# Reading side-chain substitutions in a minibinder

The target is an AraC effector-binding domain-containing protein, possibly a single domain of it.

Target sequence: MFTKCEIKDKPAQPIMSIRMRTAVQELPNVLGKAFGDVAMAIGQQGQQPGGPPFVAYYNMDMQDLDIEVGFPVAKKLQAKGDVKPGEIPAGKVATTVYTGPYGDGMKEAYEALSKLVEEKGLAPTGVVYEIYFNSPMDTPPEKLQTQIVFPLKG

Starting binder: NNLSPEEIARIRAQMEFAKATIEFLERELEYHKRKGSDKLVILMIEVNIEKNKELYRQLSAMLQ

The predicted pose of the binder on its target:
């Protein structure tokens, strides 16, 4: 199930993240390490993540995905190795919160967002964010919550 | 490990759910590739297959 899809204006959000290239088959390995590395870099600067982890997808090439993996932060921090300060830009987004397993119901949420954007005559930038509110290691599949965000042009 | 019988049963059920989801998504992936579906749909299916494979692996490790 997913919440009613909405068009919202979001403020800029400071982040700490790693930008990387990966094949889709390597995502589980690289994401675990990347989230740990970003959390460590934040902690080494005396800060805590300002919210749940995210992945941004900048392209759809399954053999060479361009992704950004990180956490929001309350203020701009300093770079630590591959972990860089950055920002999710301010702007208009289409978004929903999906509750359920990583499966067919999530596809329906993506399709509903795309339909809303088309119906409103708006254009997505082509970037997709997934924000993970809980972990499958301690959360039953039917209670997993993922926010899906389509940034929009203009 | 010190897991209760109820905890073991839940983990095994979650593993079977992940396995069934992988099998379903692999069929959906083949269909959508054949149909020439939108790249975002295909990406989401592939990503979710990998998420379920990792979940299965992690749950299996908890039973050892």
């Amino acid at each position: 199930m997913f919440t009613k899809c909405e068009i919202k204006d979001k403020p800029a959000q400071p982040i700490m993240s790693i930008r990387m290239r990966t094949a889709v088959q390597e995502l589980p390995n690289v994401l675990g390490k990347a989230f740990g590395d970003v959390a460590m870099a934040i902690g080494q600067q005396g800060q805590q993540p300002g919210g749940p982890p995210f992945v941004a997808y900048y392209n759809m090439d399954m053999q060479d995905l361009d992704i950004e993996v990180g956490f929001p932060v309350a203020k701009k921090l300093q770079a630590k190795g591959d972990v860089k300060p950055g920002e999710i830009p301010a702007g208009k987004v289409a978004t929903t919160v999906y509750t359920g397993p990583y499966g067919d119901g999530m596809k329906e949420a993506y399709e509903a967002l795309s339909k809303l954007v088309e119906e409103k005559g708006l254009a997505p930038t082509g970037v997709v964010y997934e924000i993970y509110f809980n972990s499958p290691m301690d959360t039953p599949p039917e209670k997993l919550q993922t926010q899906i965000v389509f940034p929009l042009k203009g | 490990n010190n897991l209760s019988p109820e905890e073991i049963a839940r983990i095994r059920a979650q593993m079977e759910f992940a396995k069934a989801t992988i099998e379903f998504l692999e069929r959906e992936l083949e269909y959508h590739k054949r149909k020439g579906s939108d790249k975002l749909v295909i990406l989401m299916i592939e990503v979710n297959i990998e998420k379920n494979k990792e979940l299965y692996r992690q749950l299996s490790a908890m039973l050892q």

All structures and outcomes here are computational predictions, untested by experiment.

## Design 1

The binder's Val41 changes to Ile and Glu50 to Met, both in helix 2. The starting binder has no reliable placement on the target, so their original contacts are unknown.

The variant's predicted grip is far tighter than before. Ile41 rests against target Lys107, and Met50 against target Val24, Gln25 and Pro28, a largely nonpolar patch that plausibly prefers methionine to a carboxylate. This becomes the template, the best design so far, which is retained until a variant beats it.

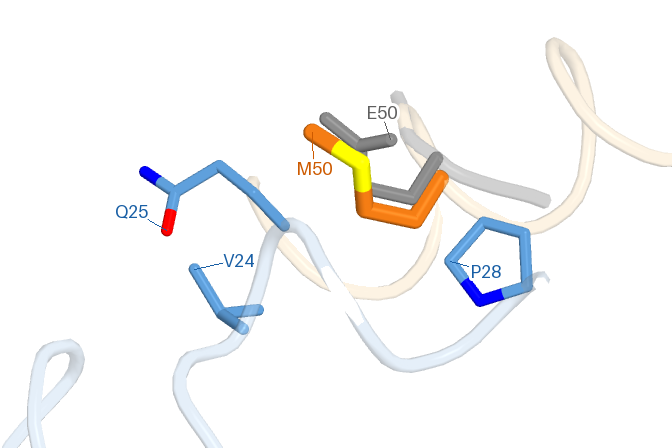
Glu50 to Met beside target Val24, Gln25 and Pro28, with the old side chain gray, the new one orange and target residues blue. Throughout, dashed lines are the polar contacts of just the one model drawn; the discussion ignores those that don't recur across predictions.

## Design 2

Leu25 to Met alters a contact with target Gly103, while Leu40 to Gly alters one with target Met60, Tyr110, Val128 and Phe150.

Against the template, the pair is predicted to make a much poorer binder. The model cannot place it reliably. Glycine probably empties a hydrophobic pocket and destabilizes the helix, though Met25 may contribute.

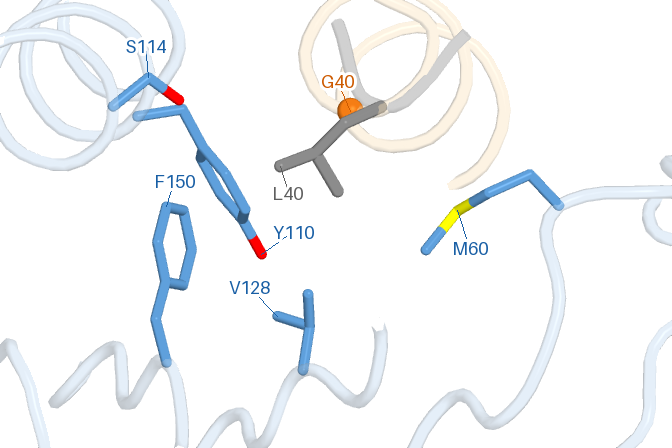
Leu40 to Gly, overlaid on the earlier pose, with target Met60, Tyr110, Val128 and Phe150.

## Design 3

Met50, on the target's Val24 patch, returns to Glu, and Glu54, against target Pro28, becomes Asn.

These substitutions are expected to impair binding severely. Neither new residue keeps a stable contact. Ile41 is still present, which hints that Met50 mattered in design 1, although Asn54 clouds the comparison.

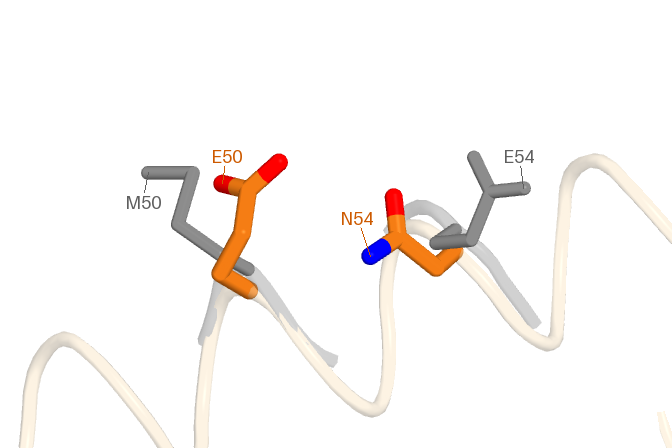
Met50 to Glu and Glu54 to Asn, with the old binder overlaid on the new pose and no target residue near enough to draw.

## Design 4

Glu28 changes to Asp and Asn48 to Asp. On the target, Glu28 forms a salt bridge with Lys107 but lies near the similarly charged Asp104; Asn48 touches Tyr102.

With both, the modelled complex seems more tightly bound, and this becomes the template. Asp28 keeps the bridge without the close approach to Asp104. Asp48 touches target Tyr102 and Gly103, hydrogen-bonding to the latter's backbone. These gains may outweigh its proximity to acidic target Glu130 and some lost packing by binder Leu43 and Met44.

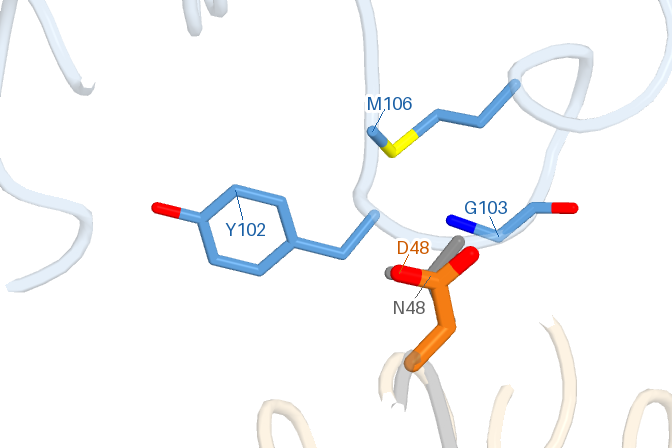
Asn48 to Asp beside target Tyr102, Gly103 and Met106.

## Design 5

Leu25, against target Gly103, changes to Phe, as does Met50, against target Val24, Gln25 and Pro28.

The predicted grip is far looser, with no dependable binding arrangement. Both positions stay hydrophobic, so shape is the likelier problem: a rigid ring cannot adapt as methionine does.

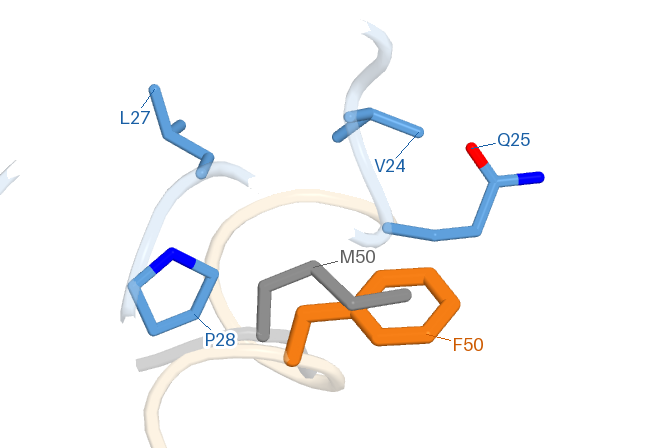
Met50 to Phe beside target Val24, Gln25, Leu27 and Pro28.

## Design 6

Ile45, which has no lasting target contact, changes to Lys. Glu54, against target Pro28, changes to Asp.

Compared with the template, this is predicted to be a much poorer binder, and its placement is uncertain. Asp54 may be too short to reach Pro28, or losing Ile45 may disturb the binder's own packing; the contacts cannot say.

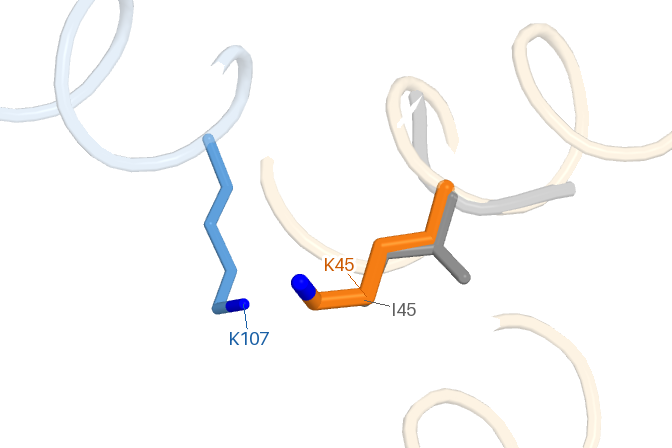
Ile45 to Lys, overlaid on the earlier pose, near target Lys107.

## Design 7

Ile41, touching target Lys107 and Glu111, becomes Tyr. Met50, on the target's Val24 patch, becomes Trp.

The pair probably weakens predicted binding greatly, and no trustworthy pose emerges. As in design 5, an aromatic ring at position 50 may crowd the surface, though Tyr41 adds bulk too.

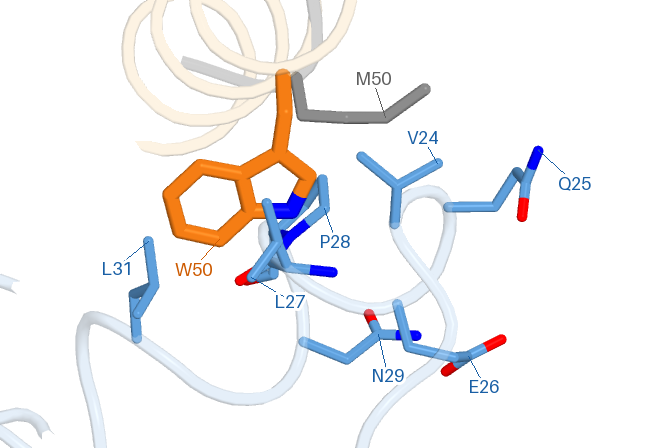
Met50 to Trp, overlaid on the earlier pose, with target residues including Val24, Gln25 and Pro28.

## Design 8

Gln14 to Trp replaces a residue that grazes target Pro136 and Thr139. Ile41 to Arg replaces one against target Lys107 and Glu111.

With these, the modelled complex seems far more loosely bound and has no settled geometry. Arginine might be repelled by Lys107, despite the nearby Glu111, or tryptophan might crowd the Pro136 loop.

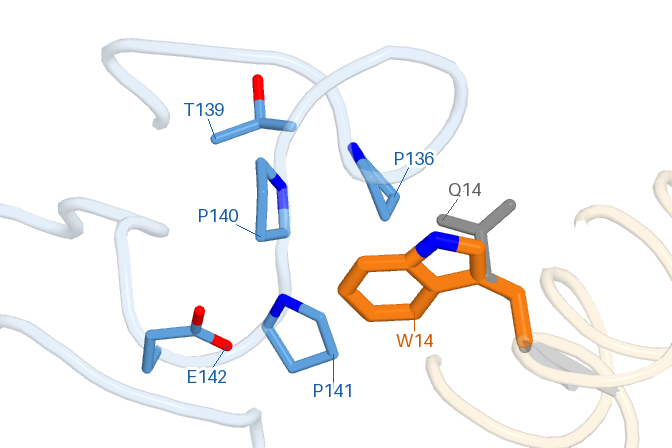
Gln14 to Trp, overlaid on the earlier pose, with target Pro136, Thr139 and Pro141.

## Design 9

Met50, on the target's Val24 patch, changes to Val. Asn52, hydrogen-bonded to the backbone of target Tyr102, changes to Met.

The computed grip is much looser. Val50 reaches target Val24 and Pro28 but not Gln25, and Met52 touches Tyr102 without the hydrogen bond. Binder Glu46 and Met62 also lose contacts. A new hydrogen bond from binder Lys51 to target Tyr132 apparently cannot compensate.

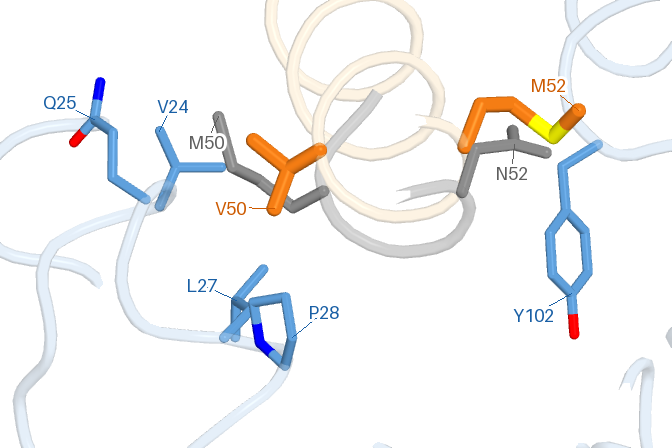
Met50 to Val and Asn52 to Met, with target Val24, Gln25, Pro28 and Tyr102.

## Design 10

Ile41, against target Lys107 and Glu111, returns to Val. Asp48, hydrogen-bonded to target Gly103, becomes Phe.

Against the template, the result is predicted to be a poorer binder. It sits differently, with Val41 on target Met60 and Phe48 among target Val24, Leu27, Tyr57 and Met62. The ring may pull the binder toward this hydrophobic surface at the expense of its earlier fit.

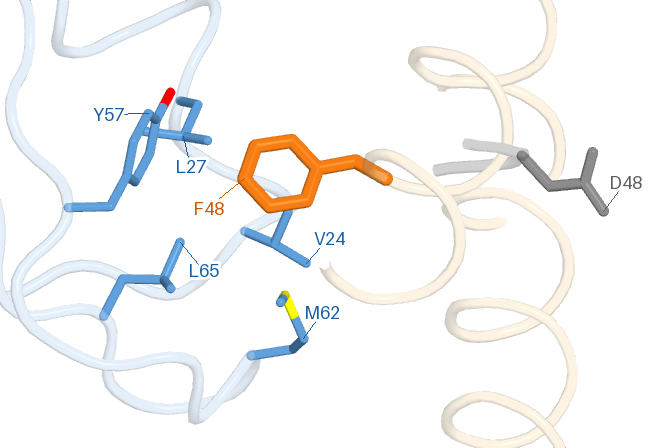
Asp48 to Phe, with the old binder overlaid on the new pose, near target Val24, Leu27, Tyr57 and Met62.

## Design 11

Arg10, which skims target Met137, changes to Glu. His32, against target Lys107, changes to Phe.

These substitutions are expected to make little difference to binding, so the template stays. Glu10 has no persistent contact, and Phe32 still meets Lys107. Probably the first contact is dispensable and either ring serves for the second.

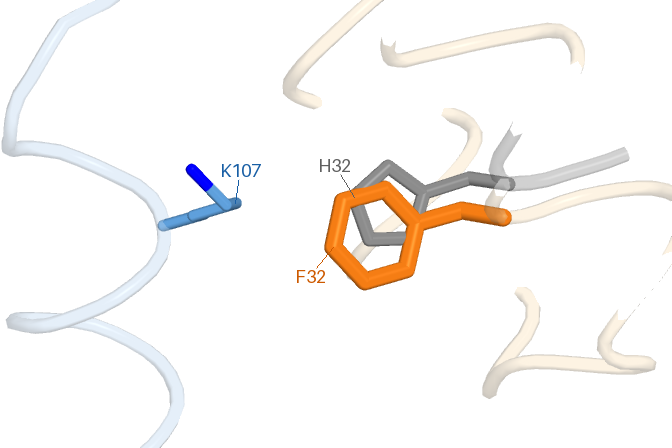
His32 to Phe beside target Lys107.

## Design 12

Gln14, lightly touching target Pro136 and Thr139, becomes Lys. Ile42, against target Met62, becomes Leu.

With both, the modelled complex seems more tightly bound, giving a new template. Lys14 brushes the target loop from Pro136 to Thr139, while Leu42 only grazes Met62. Attraction between the lysine and target Asp138 could help, but such faint contacts explain little.

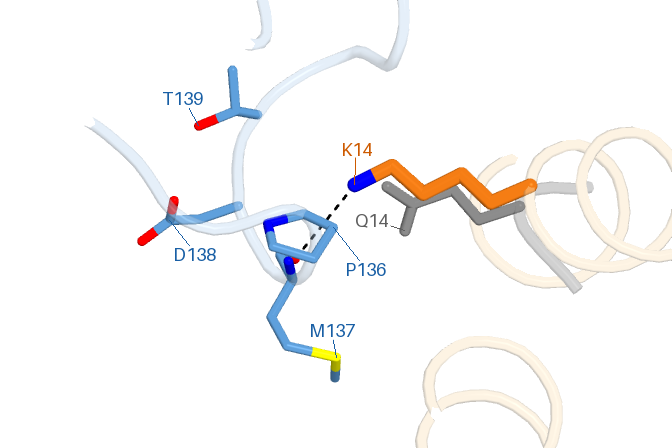
Gln14 to Lys beside target Pro136, Met137, Asp138 and Thr139.

## Design 13

Lys39 changes to Ile and Glu46 to Gln. On the target, Lys39 skims Met60 and Met62, while Glu46 lies against Val24 and Met62.

The predicted grip is far looser, and the model finds no convincing placement. The contacts offer no clear reason, since neither old charge has an evident partner on the target.

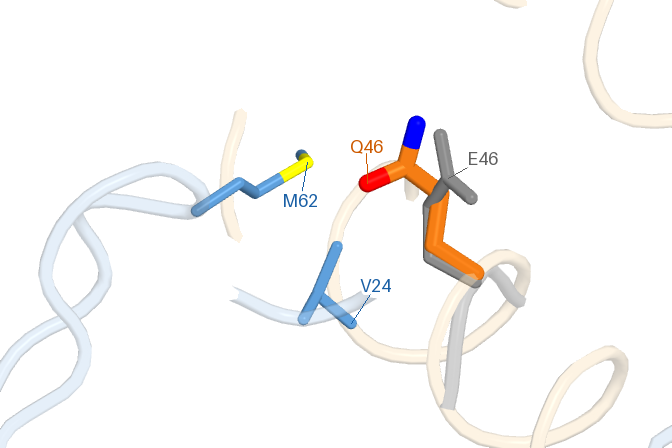
Glu46 to Gln beside target Val24 and Met62.

## Design 14

Leu43, nestled among target Met60, Met62 and Leu65, becomes Phe. Met50, on the target's Val24 patch, becomes Asp.

Relative to the template, this is predicted to be a much poorer binder. Phe43 trades target Leu65 for Tyr57, and packing shifts elsewhere along the interface. Asp50 lies against target Val24, Leu27 and Pro28, where shielding a charge from water is probably costly.

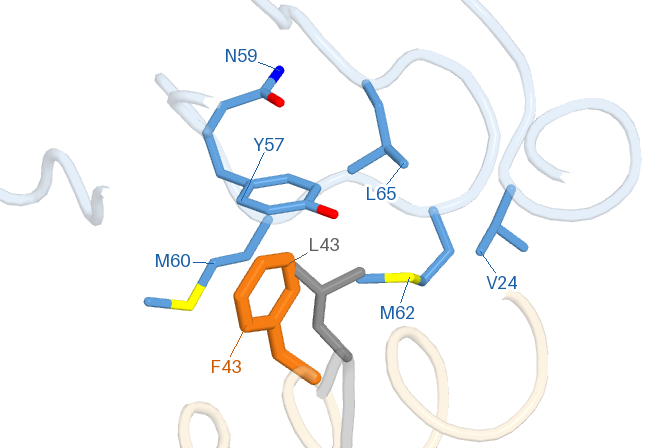
Leu43 to Phe with target Tyr57, Met60, Met62 and Leu65.

## Design 15

Leu40, in the target pocket of Met60, Tyr110, Val128 and Phe150, changes to Gln. Glu46, against target Val24 and Met62, changes to Tyr.

Together they are expected to impair binding badly, leaving the pose unresolved. A polar amide likely suits that pocket poorly, echoing the loss of leucine in design 2, though Tyr46 may share the blame.

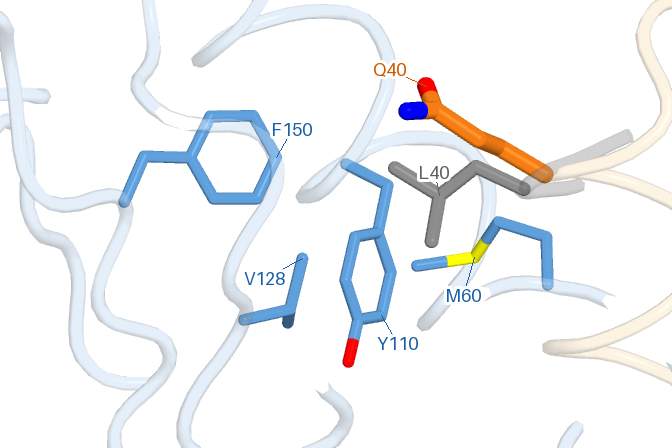
Leu40 to Gln, overlaid on the earlier pose, with target Met60, Tyr110, Val128 and Phe150.

## Design 16

Phe17, against target Pro101 and Pro141, becomes Leu. Phe24, with no regular target contact, becomes Ser.

With this pair, the modelled complex seems more tightly bound, and it becomes the template. Leu17 retains only Pro141, Ser24 stays off the interface, and binder Met44 gains contact with target Glu130. Less bulk in helix 1 may let helix 2 seat better.

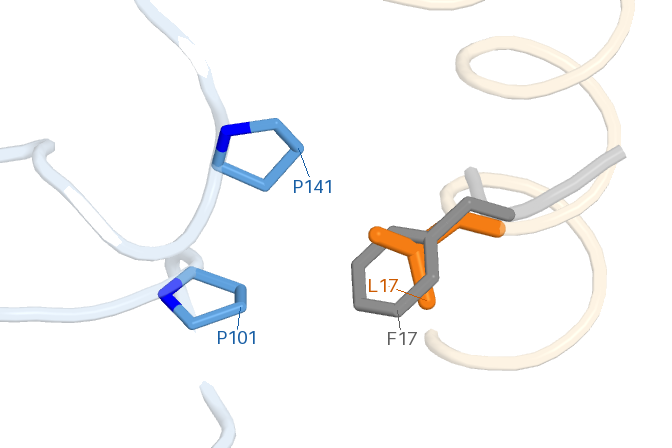
Phe17 to Leu beside target Pro101 and Pro141.

## Design 17

Glu54, touching target Pro28, changes to Tyr. Leu55, touching target Pro136, changes to Ala.

The computed grip is looser than before. Tyr54 adds target Gly32, and binder Met50 and Arg57 gain contacts nearby. Ala55 still meets Pro136, but its small side chain may cover it too thinly for those gains to pay off.

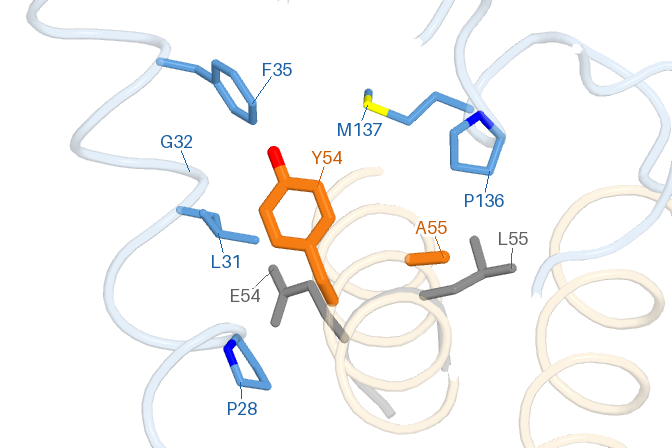
Glu54 to Tyr and Leu55 to Ala, with target Pro28, Gly32 and Pro136.

## Design 18

Lys51 changes to Arg and Leu55 to Phe. On the target, Lys51 lies against Tyr102 and Tyr132 and forms a salt bridge with Glu130; Leu55 touches Pro136.

Against the template, this is predicted to be a poorer binder. Arg51 keeps the bridge and hydrogen-bonds to Tyr132, while Phe55 adds target Met137. However, binder Leu17 loses target Pro141 and binder Met44 loses Glu130, suggesting that the larger side chains nudge the binder out of position.

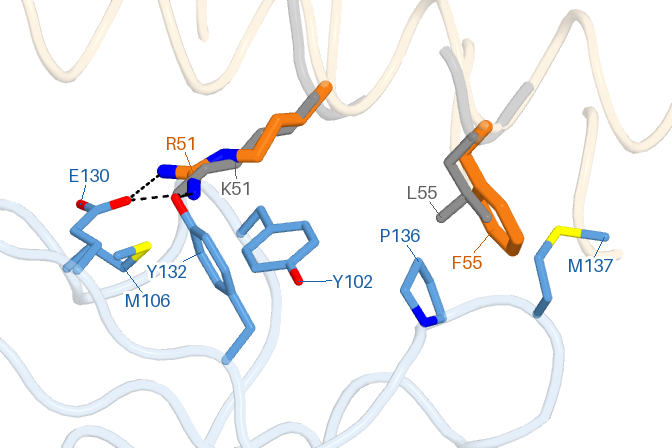
Lys51 to Arg and Leu55 to Phe, with target Tyr102, Glu130, Tyr132, Pro136 and Met137.

## The final binder

Design 16 is the best overall, carrying the substitutions from designs 1, 4, 12 and 16. Its interface is modelled with confidence, and it is predicted to bind far better than the starting sequence.

Final sequence: NNLSPEEIARIRAKMELAKATIESLERDLEYHKRKGSDKLILLMIEVDIMKNKELYRQLSAMLQ

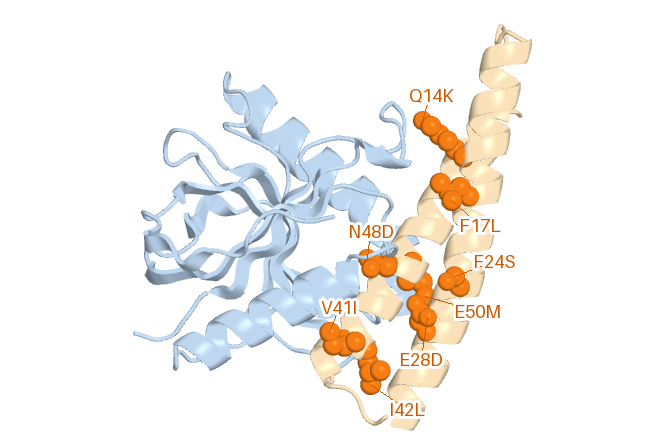
The final complex, with the target pale blue, the binder pale orange and side chains that differ from the start as orange spheres.

## What the predictions favor

Because substitutions came in pairs, individual preferences remain inferences. Helix 2 carries most of the interface, and the predictions favor aliphatic side chains along it: Leu40 in the target pocket around Tyr110 and Phe150, Leu43 by target Met60 and Met62, Leu55 on target Pro136, and especially a flexible Met50 over target Val24, Gln25 and Pro28.

Polar groups appear useful where they have partners. Binder Asp48 and Asn52 hydrogen-bond to the target backbone at Gly103 and Tyr102, respectively, and binder Lys51 pairs with target Glu130. Binder Lys14 reaches the backbone of target Pro136 in the final model. The predictions also favor keeping the binder's Ile41, Glu46 and Glu54, for less clear reasons.

They argue against glycine or glutamine at binder position 40, and against acidic, short or aromatic residues at 50. Adding aromatic bulk to helix 2 never improves predicted binding here, even when it creates new contacts.